# Swapping side chains on a minibinder for a YchJ family protein

A glutamate sits on a strand of the target, its charged tip sharing a patch of surface with a greasy phenylalanine and leucine. The target is a YchJ family protein from Psychrosphaera, and its partner is a helical minibinder of 69 residues. Structures and outcomes alike are computed rather than measured, with each swap's effect inferred from the predicted interface.

Target sequence: MFCCPCSDREYEICCKPLIERKSNPSSPEQLMRSRYSAFVLNKPEYLYDTSSVNLKSQLTVEQLRQSCIENCFVKLEIVNTETQFVEFKAFFIEHEHCGVLHERSKFVVENGIWKYDTGTLFDEPINKLNRNDLCPCDSGKKFKKCHMR

Starting binder: MSKLENLIEIIKEKNKEVIAKALSISKRSIGIEAPEEYEADVEELKEELIKLIKEYPSLQALAMYILLQ

Computed backbone of the complex, before any changes:
């Protein structure tokens, strides 16, 4: 059993059908969760394909690939959902620090399919992780025995 | 190309609005004050952002994400 990056659900029934284009997202939240999983699993073509036309004009698949490679997201929290918006916190670890990508993302429909359009970022601190801190991933393990490795 | 080299290449391609946003959010995430608006030209702001992410490598992933919005 392989848990989906975005939840406790099995990847095979959660995000894999979306990432492999076997189904379309039914809501902004489902799309956002699949895009989070795509970042974790290094699926930049999916990120590009699920971006609005406006956003596609401003980035490339290769830039998205670099972002996927360089990010170490470890936990996703949904803060709020609205008709076209999802507010989330994505926790990441870099150089023994933990940060939070806290975004209210706007989604639009293009040809009947939900797309990510833009986001507003909220300020969040980046804090140093100590070896004996609980890992931000919520595994229950200390950092040194989890994502420090 | 290294992670830092890739990030620098992306920084070079972005306009002042995007660079200022990345700089301000990055500064505030590590407790540094950021102005409401920047007077310096875009090339000076790019140099400032590059210096910041070199001094604080923990900012590099965040900056990358912001630059690609």

That glutamate is target Glu103. In the starting design, it hydrogen-bonds to binder Tyr65, on helix 4, and to Gln69 at the binder's end. Helix 1 lies against target Gln63, Gln66 and Glu70, while helix 2 meets target Leu121, Asp123 and Ile126.

Every swap is in the binder. Each mutant is made from, and compared with, the parent: the best design so far.

## Gln60 to Ser and Ile66 to Ala

On helix 4, Gln60 grazes target Glu94, and Ile66 rests on target Leu121. The mutant is predicted to bind better and becomes the parent.

Ser60 and Ala66 make only faint contact, but binder Tyr65 now reaches target Leu121, Ala61 meets target Phe92, and Ile25 meets target Asp123. Binder Lys3 loses its salt bridge to target Glu94. Smaller side chains may let their neighbours settle closer, though neither swap can be credited alone.

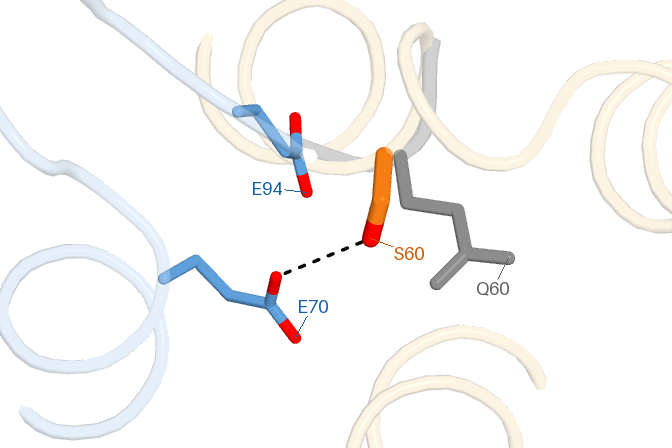
Gln60 to Ser near target Glu70 and Glu94, with the old side chain gray, the new one orange and target residues blue. These views use one predicted model apiece and draw its polar contacts as dashes; the discussion ignores those that don't recur across predictions.

## Lys14 to Arg and Ile25 to Leu

Lys14, in a loop, hydrogen-bonds to the backbone of target Gln58; Ile25, on helix 2, leans on target Asp123. Predicted affinity is far lower, so the parent stays.

The mutant cannot be placed reliably, leaving no contacts to explain the loss. Even swaps that preserve charge or greasiness change a side chain's shape.

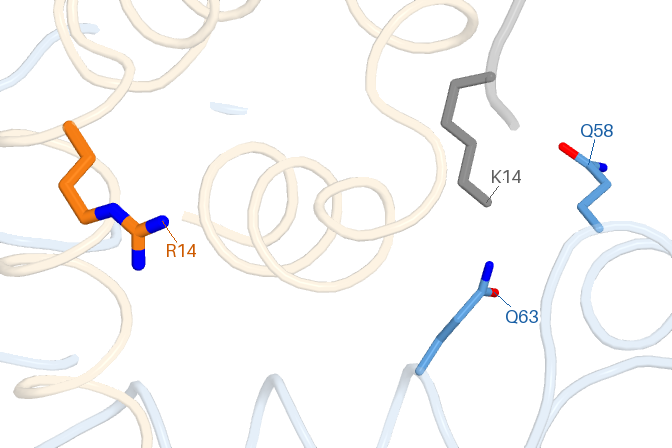
Lys14 to Arg, overlaid on the parent's pose, near target Gln58 and Gln63.

## Leu62 to Gly and Leu68 to Met

Within helix 4, Leu62 brushes target Phe92, Leu101 and Ile126, while Leu68 sits against target Gln63 and Leu64. The pair is predicted to destabilize the complex greatly and is dropped.

No trustworthy arrangement emerges. Glycine's flexible backbone may weaken the helix, and methionine may fill leucine's space poorly.

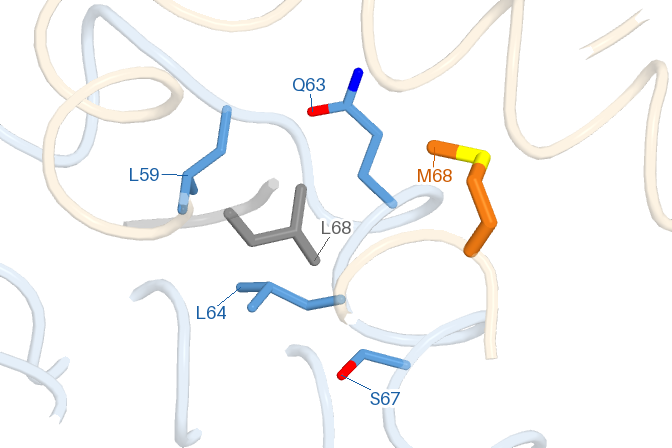
Leu68 to Met, overlaid on the parent's pose, near target Leu59, Gln63, Leu64 and Ser67.

## Ile10 to Met and Ala61 to Gly

Ile10, on helix 1, touches target Gln63. Ala61, on helix 4, nestles against target Asn71 and Phe92, its backbone hydrogen-bonded to target Glu94. This mutant is predicted to bind worse and is set aside.

Met10 keeps its partner, and the Gly61 backbone bonds to target Asn71 and Glu94, but alanine's packing is gone. Losing that methyl group may be the cost, despite the return of binder Lys3's salt bridge.

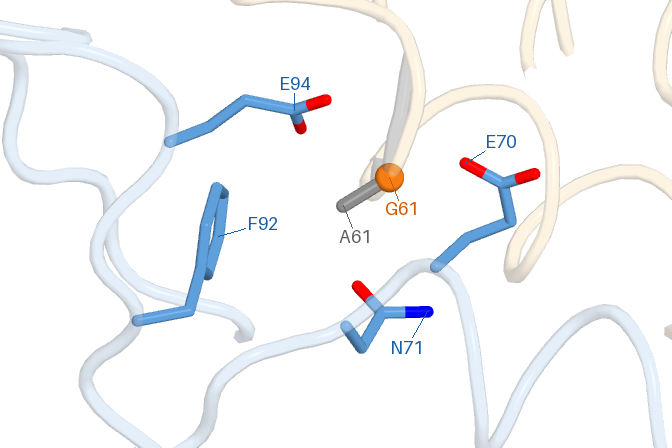
Ala61 to Gly among target Glu70, Asn71, Phe92 and Glu94.

## Lys14 to Leu and Arg28 to Tyr

Lys14 bonds to the backbone of target Gln58, and Arg28, on helix 2, lies along target Asp123. Predicted binding is much weaker, and neither swap is kept.

The binder's position becomes uncertain. Leucine cannot donate lysine's hydrogen bond, and tyrosine removes a positive charge beside an acid; either could matter.

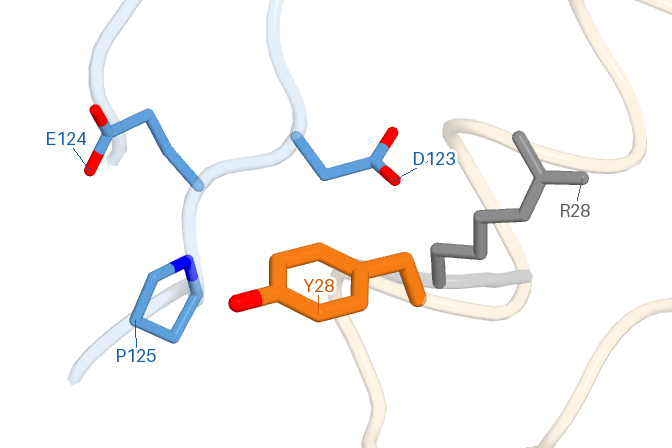
Arg28 to Tyr beside target Asp123, Glu124 and Pro125.

## Lys3 to Glu and Ile10 to Phe

Along helix 1, Lys3 contacts target Glu70, and Ile10 contacts target Gln63. The mutant is predicted to bind far worse, leaving the parent in place.

Glu3 hydrogen-bonds to target His95 but brings negative charge close to target Glu70 and Glu94. Phe10 spreads across target Gln63 and Gln66. Elsewhere, binder Glu13 and Gln69 lose their hydrogen bonds to target Gln63 and Glu103, respectively. Charge repulsion is a likely cause, perhaps compounded by the bulky ring.

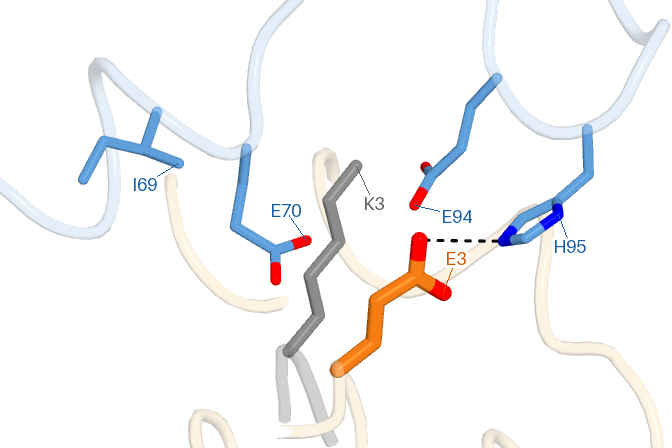
Lys3 to Glu near target Glu70, Glu94 and His95.

## Lys3 to Arg and Pro57 to Leu

Lys3 rests on target Glu70, while Pro57, early in helix 4, skims target Glu94 and His95. Predicted affinity falls steeply, and the mutant is discarded.

There are no dependable contacts to read. Arginine keeps the charge, so its shape or the loss of proline's rigidity may be responsible.

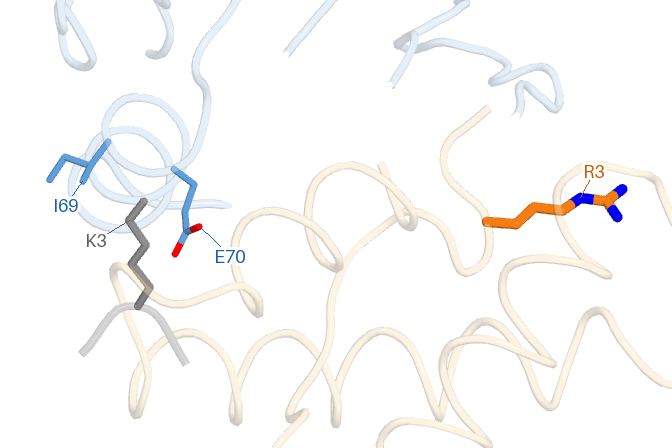
Lys3 to Arg, overlaid on the parent's pose, near target Ile69 and Glu70.

## Ala61 to Leu and Leu62 to Ile

Ala61 fits against target Asn71 and Phe92, and Leu62 lightly meets the same phenylalanine. Together the swaps are predicted to destabilize the complex severely, so the parent stands.

The mutant finds no clear seat. Leucine may be too large for alanine's niche, and isoleucine, branched next to the backbone, suits a helix less well than leucine.

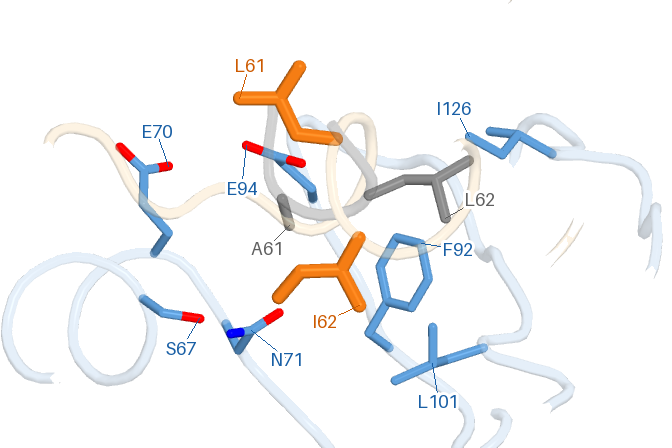
Ala61 to Leu and Leu62 to Ile, overlaid on the parent's pose, near target Asn71, Phe92 and Leu101.

## Arg28 to Leu and Ala61 to Ser

Arg28 lies against target Asp123, and Ala61 against target Asn71 and Phe92. Predicted affinity is lower, and the swaps are left behind.

Leu28 retains its contact, while Ser61 touches target Phe92 and hydrogen-bonds to target Asn71 and Glu94. However, binder Leu68 leaves target Leu64, and Gln69 loses its bond to target Glu103. The added hydroxyl may shift helix 4, or arginine's charge may be missed.

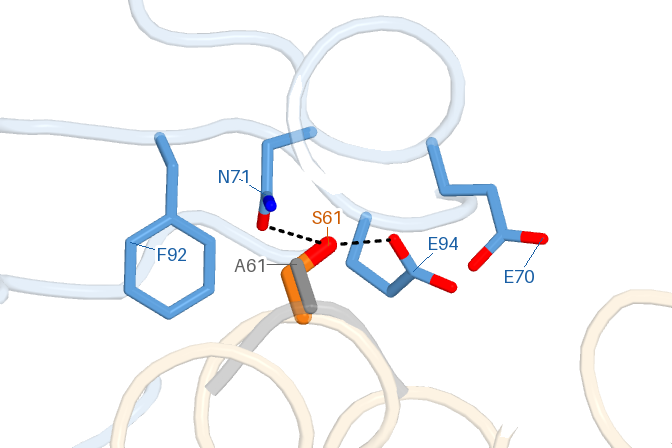
Ala61 to Ser among target Glu70, Asn71, Phe92 and Glu94.

## Lys3 to His and Gln69 to Trp

Lys3 touches target Glu70; the terminal Gln69 hydrogen-bonds to target Glu103 and Tyr116. The mutant is predicted to bind much worse and goes no further.

Its placement is unresolved. Tryptophan probably cannot reproduce the bonds of glutamine's slim amide, and histidine is mostly uncharged.

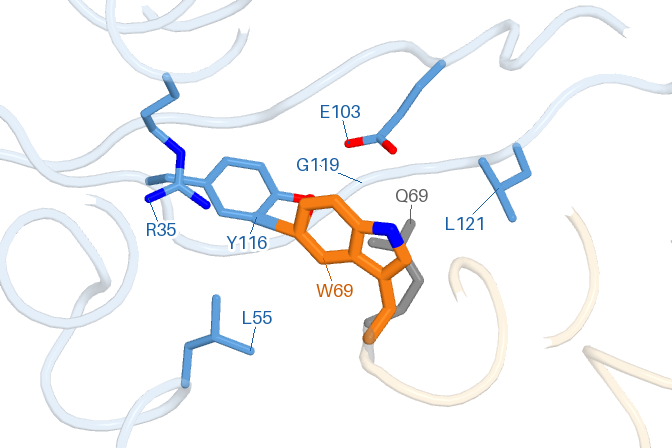
Gln69 to Trp near target Glu103, Tyr116, Gly119 and Leu121.

## Pro57 to Tyr and Gln69 to Tyr

Pro57 just reaches target Glu94 and His95, while Gln69 bonds to target Glu103 and Tyr116. The modelled complex is far less stable, so the parent is retained.

Without a reliable pose, one can only suspect that large rings fit poorly at one or both ends of helix 4.

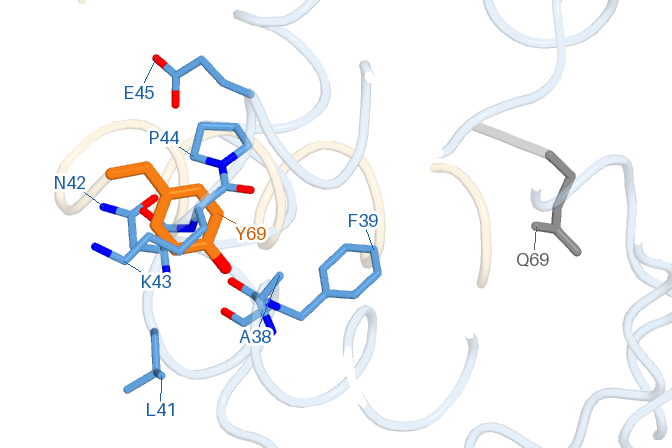
Gln69 to Tyr, overlaid on the parent's pose, with target Ala38, Phe39 and Leu41.

## Lys3 to Tyr and Leu62 to Val

Lys3 leans on target Glu70, and Leu62 grazes target Phe92, Leu101 and Ile126. Much weaker binding is predicted, and the pair is dropped.

The new contacts are uncertain. Losing a positive charge near target acids could hurt, as could valine's weak preference for helices.

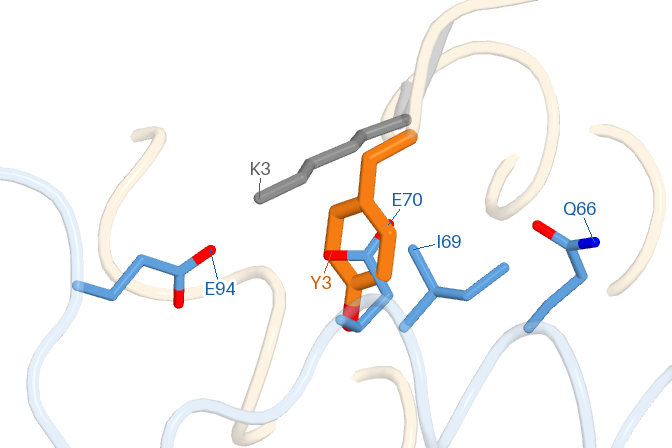
Lys3 to Tyr, overlaid on the parent's pose, near target Gln66, Glu70 and Glu94.

## Ser29 to Asn and Ser58 to Glu

Ser29, on helix 2, touches target Ile126, and their backbones share a hydrogen bond. Ser58, on helix 4, abuts target His97. Predicted affinity drops sharply, and the parent is unchanged.

No convincing pose results. Both replacements are larger and may crowd the interface; Glu58 might also repel target Glu94.

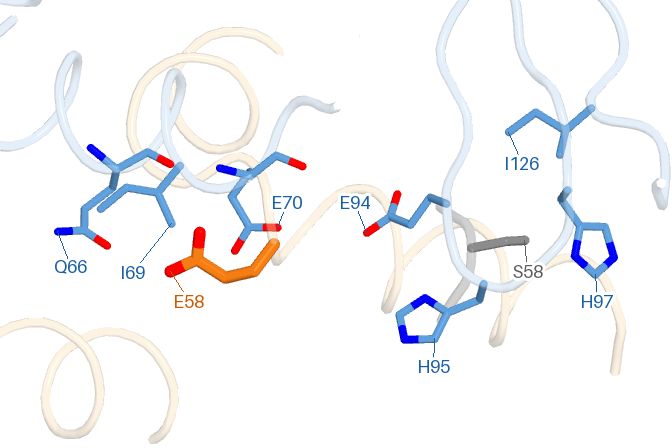
Ser58 to Glu, overlaid on the parent's pose, near target Glu94, His95 and His97.

## Ser29 to Ala and Leu59 to Val

Ser29 holds target Ile126 through packing and a backbone bond, while Leu59, on helix 4, only brushes target Glu94 and Ile126. The swaps are predicted to stabilize the complex, and this mutant becomes the parent.

Ala29 preserves serine's contacts, Val59 now presses on target Ile126, and the backbone of binder Ser60 gains a hydrogen bond to target Glu94. Compact, nonpolar side chains plausibly suit the target's isoleucine, although their contributions cannot be separated.

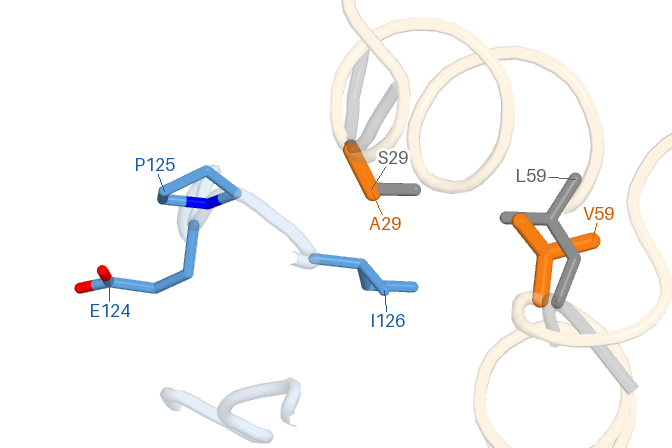
Ser29 to Ala and Leu59 to Val beside target Glu124, Pro125 and Ile126.

## Glu13 to Thr and Ile25 to Phe

Glu13, on helix 1, hydrogen-bonds to target Gln63, and Ile25 rests on target Asp123. The mutant is predicted to bind worse and is not kept.

Thr13 maintains the bond, Phe25 lies on target Leu121 instead, and binder Leu62 settles against target Phe92 and Leu101. Yet binder Ser60 loses its backbone bond to target Glu94, suggesting that the extra packing comes with an unfavourable shift.

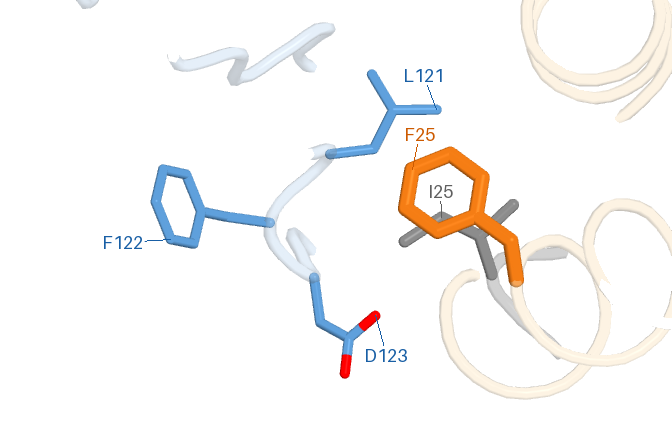
Ile25 to Phe near target Leu121, Phe122 and Asp123.

## Glu13 to Thr and Ser58 to Ile

Glu13 bonds to target Gln63, and Ser58 sits against target His97. Predicted affinity is far lower, so the parent remains.

The binder has no well-defined position. Thr13 allowed a defined complex in the previous mutant, which points toward crowding by Ile58 without proving it.

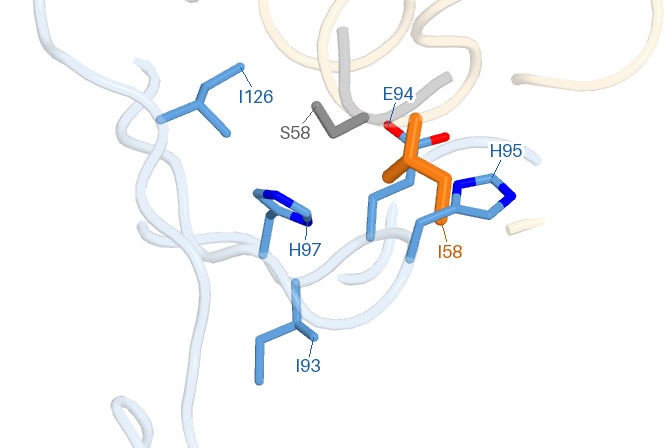
Ser58 to Ile, overlaid on the parent's pose, near target Glu94, His95 and His97.

## What this target wants from a binder

The best design carries Ser29 to Ala, Leu59 to Val, Gln60 to Ser and Ile66 to Ala. It is predicted to bind far better than the start, with a confidently modelled interface.

Final binder: MSKLENLIEIIKEKNKEVIAKALSISKRAIGIEAPEEYEADVEELKEELIKLIKEYPSVSALAMYALLQ

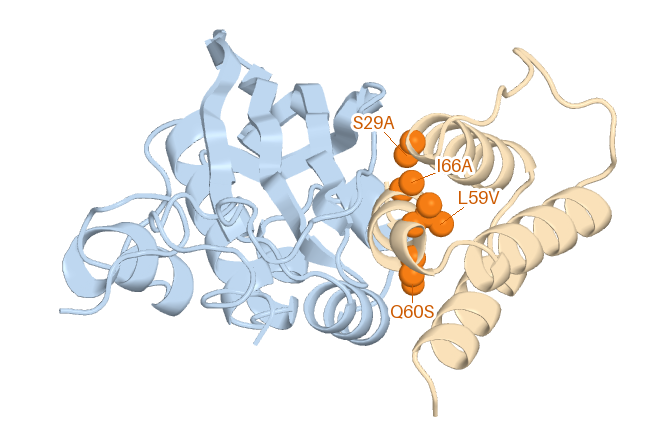
The final complex, with the target pale blue, the binder pale orange and side chains that differ from the start as orange spheres.

Helix 4 carries much of the interface. The predictions favor keeping Tyr65, whose ring meets target Phe39, Leu101 and Leu121 while it hydrogen-bonds to target Glu103. Nearby, Met64 and Leu68 supply nonpolar packing, and Gln69 bonds to target Glu103, Tyr116 and the Gly119 backbone. On the flanks, the favored design retains positive Lys3 and Arg28 beside target Glu70 and Asp123, and Lys14 at the backbone of target Gln58.

Elsewhere, the predictions favor compact binder side chains: serine at 58 and 60, alanine at 61 and 66, and Ala29 and Val59 against target Ile126. They disfavor glycine in helix 4, added bulk at 57, 58 or 61, aromatic rings at 69, and new acids near target Glu70 and Glu94. Because every swap comes paired with another, each single-position preference remains an inference.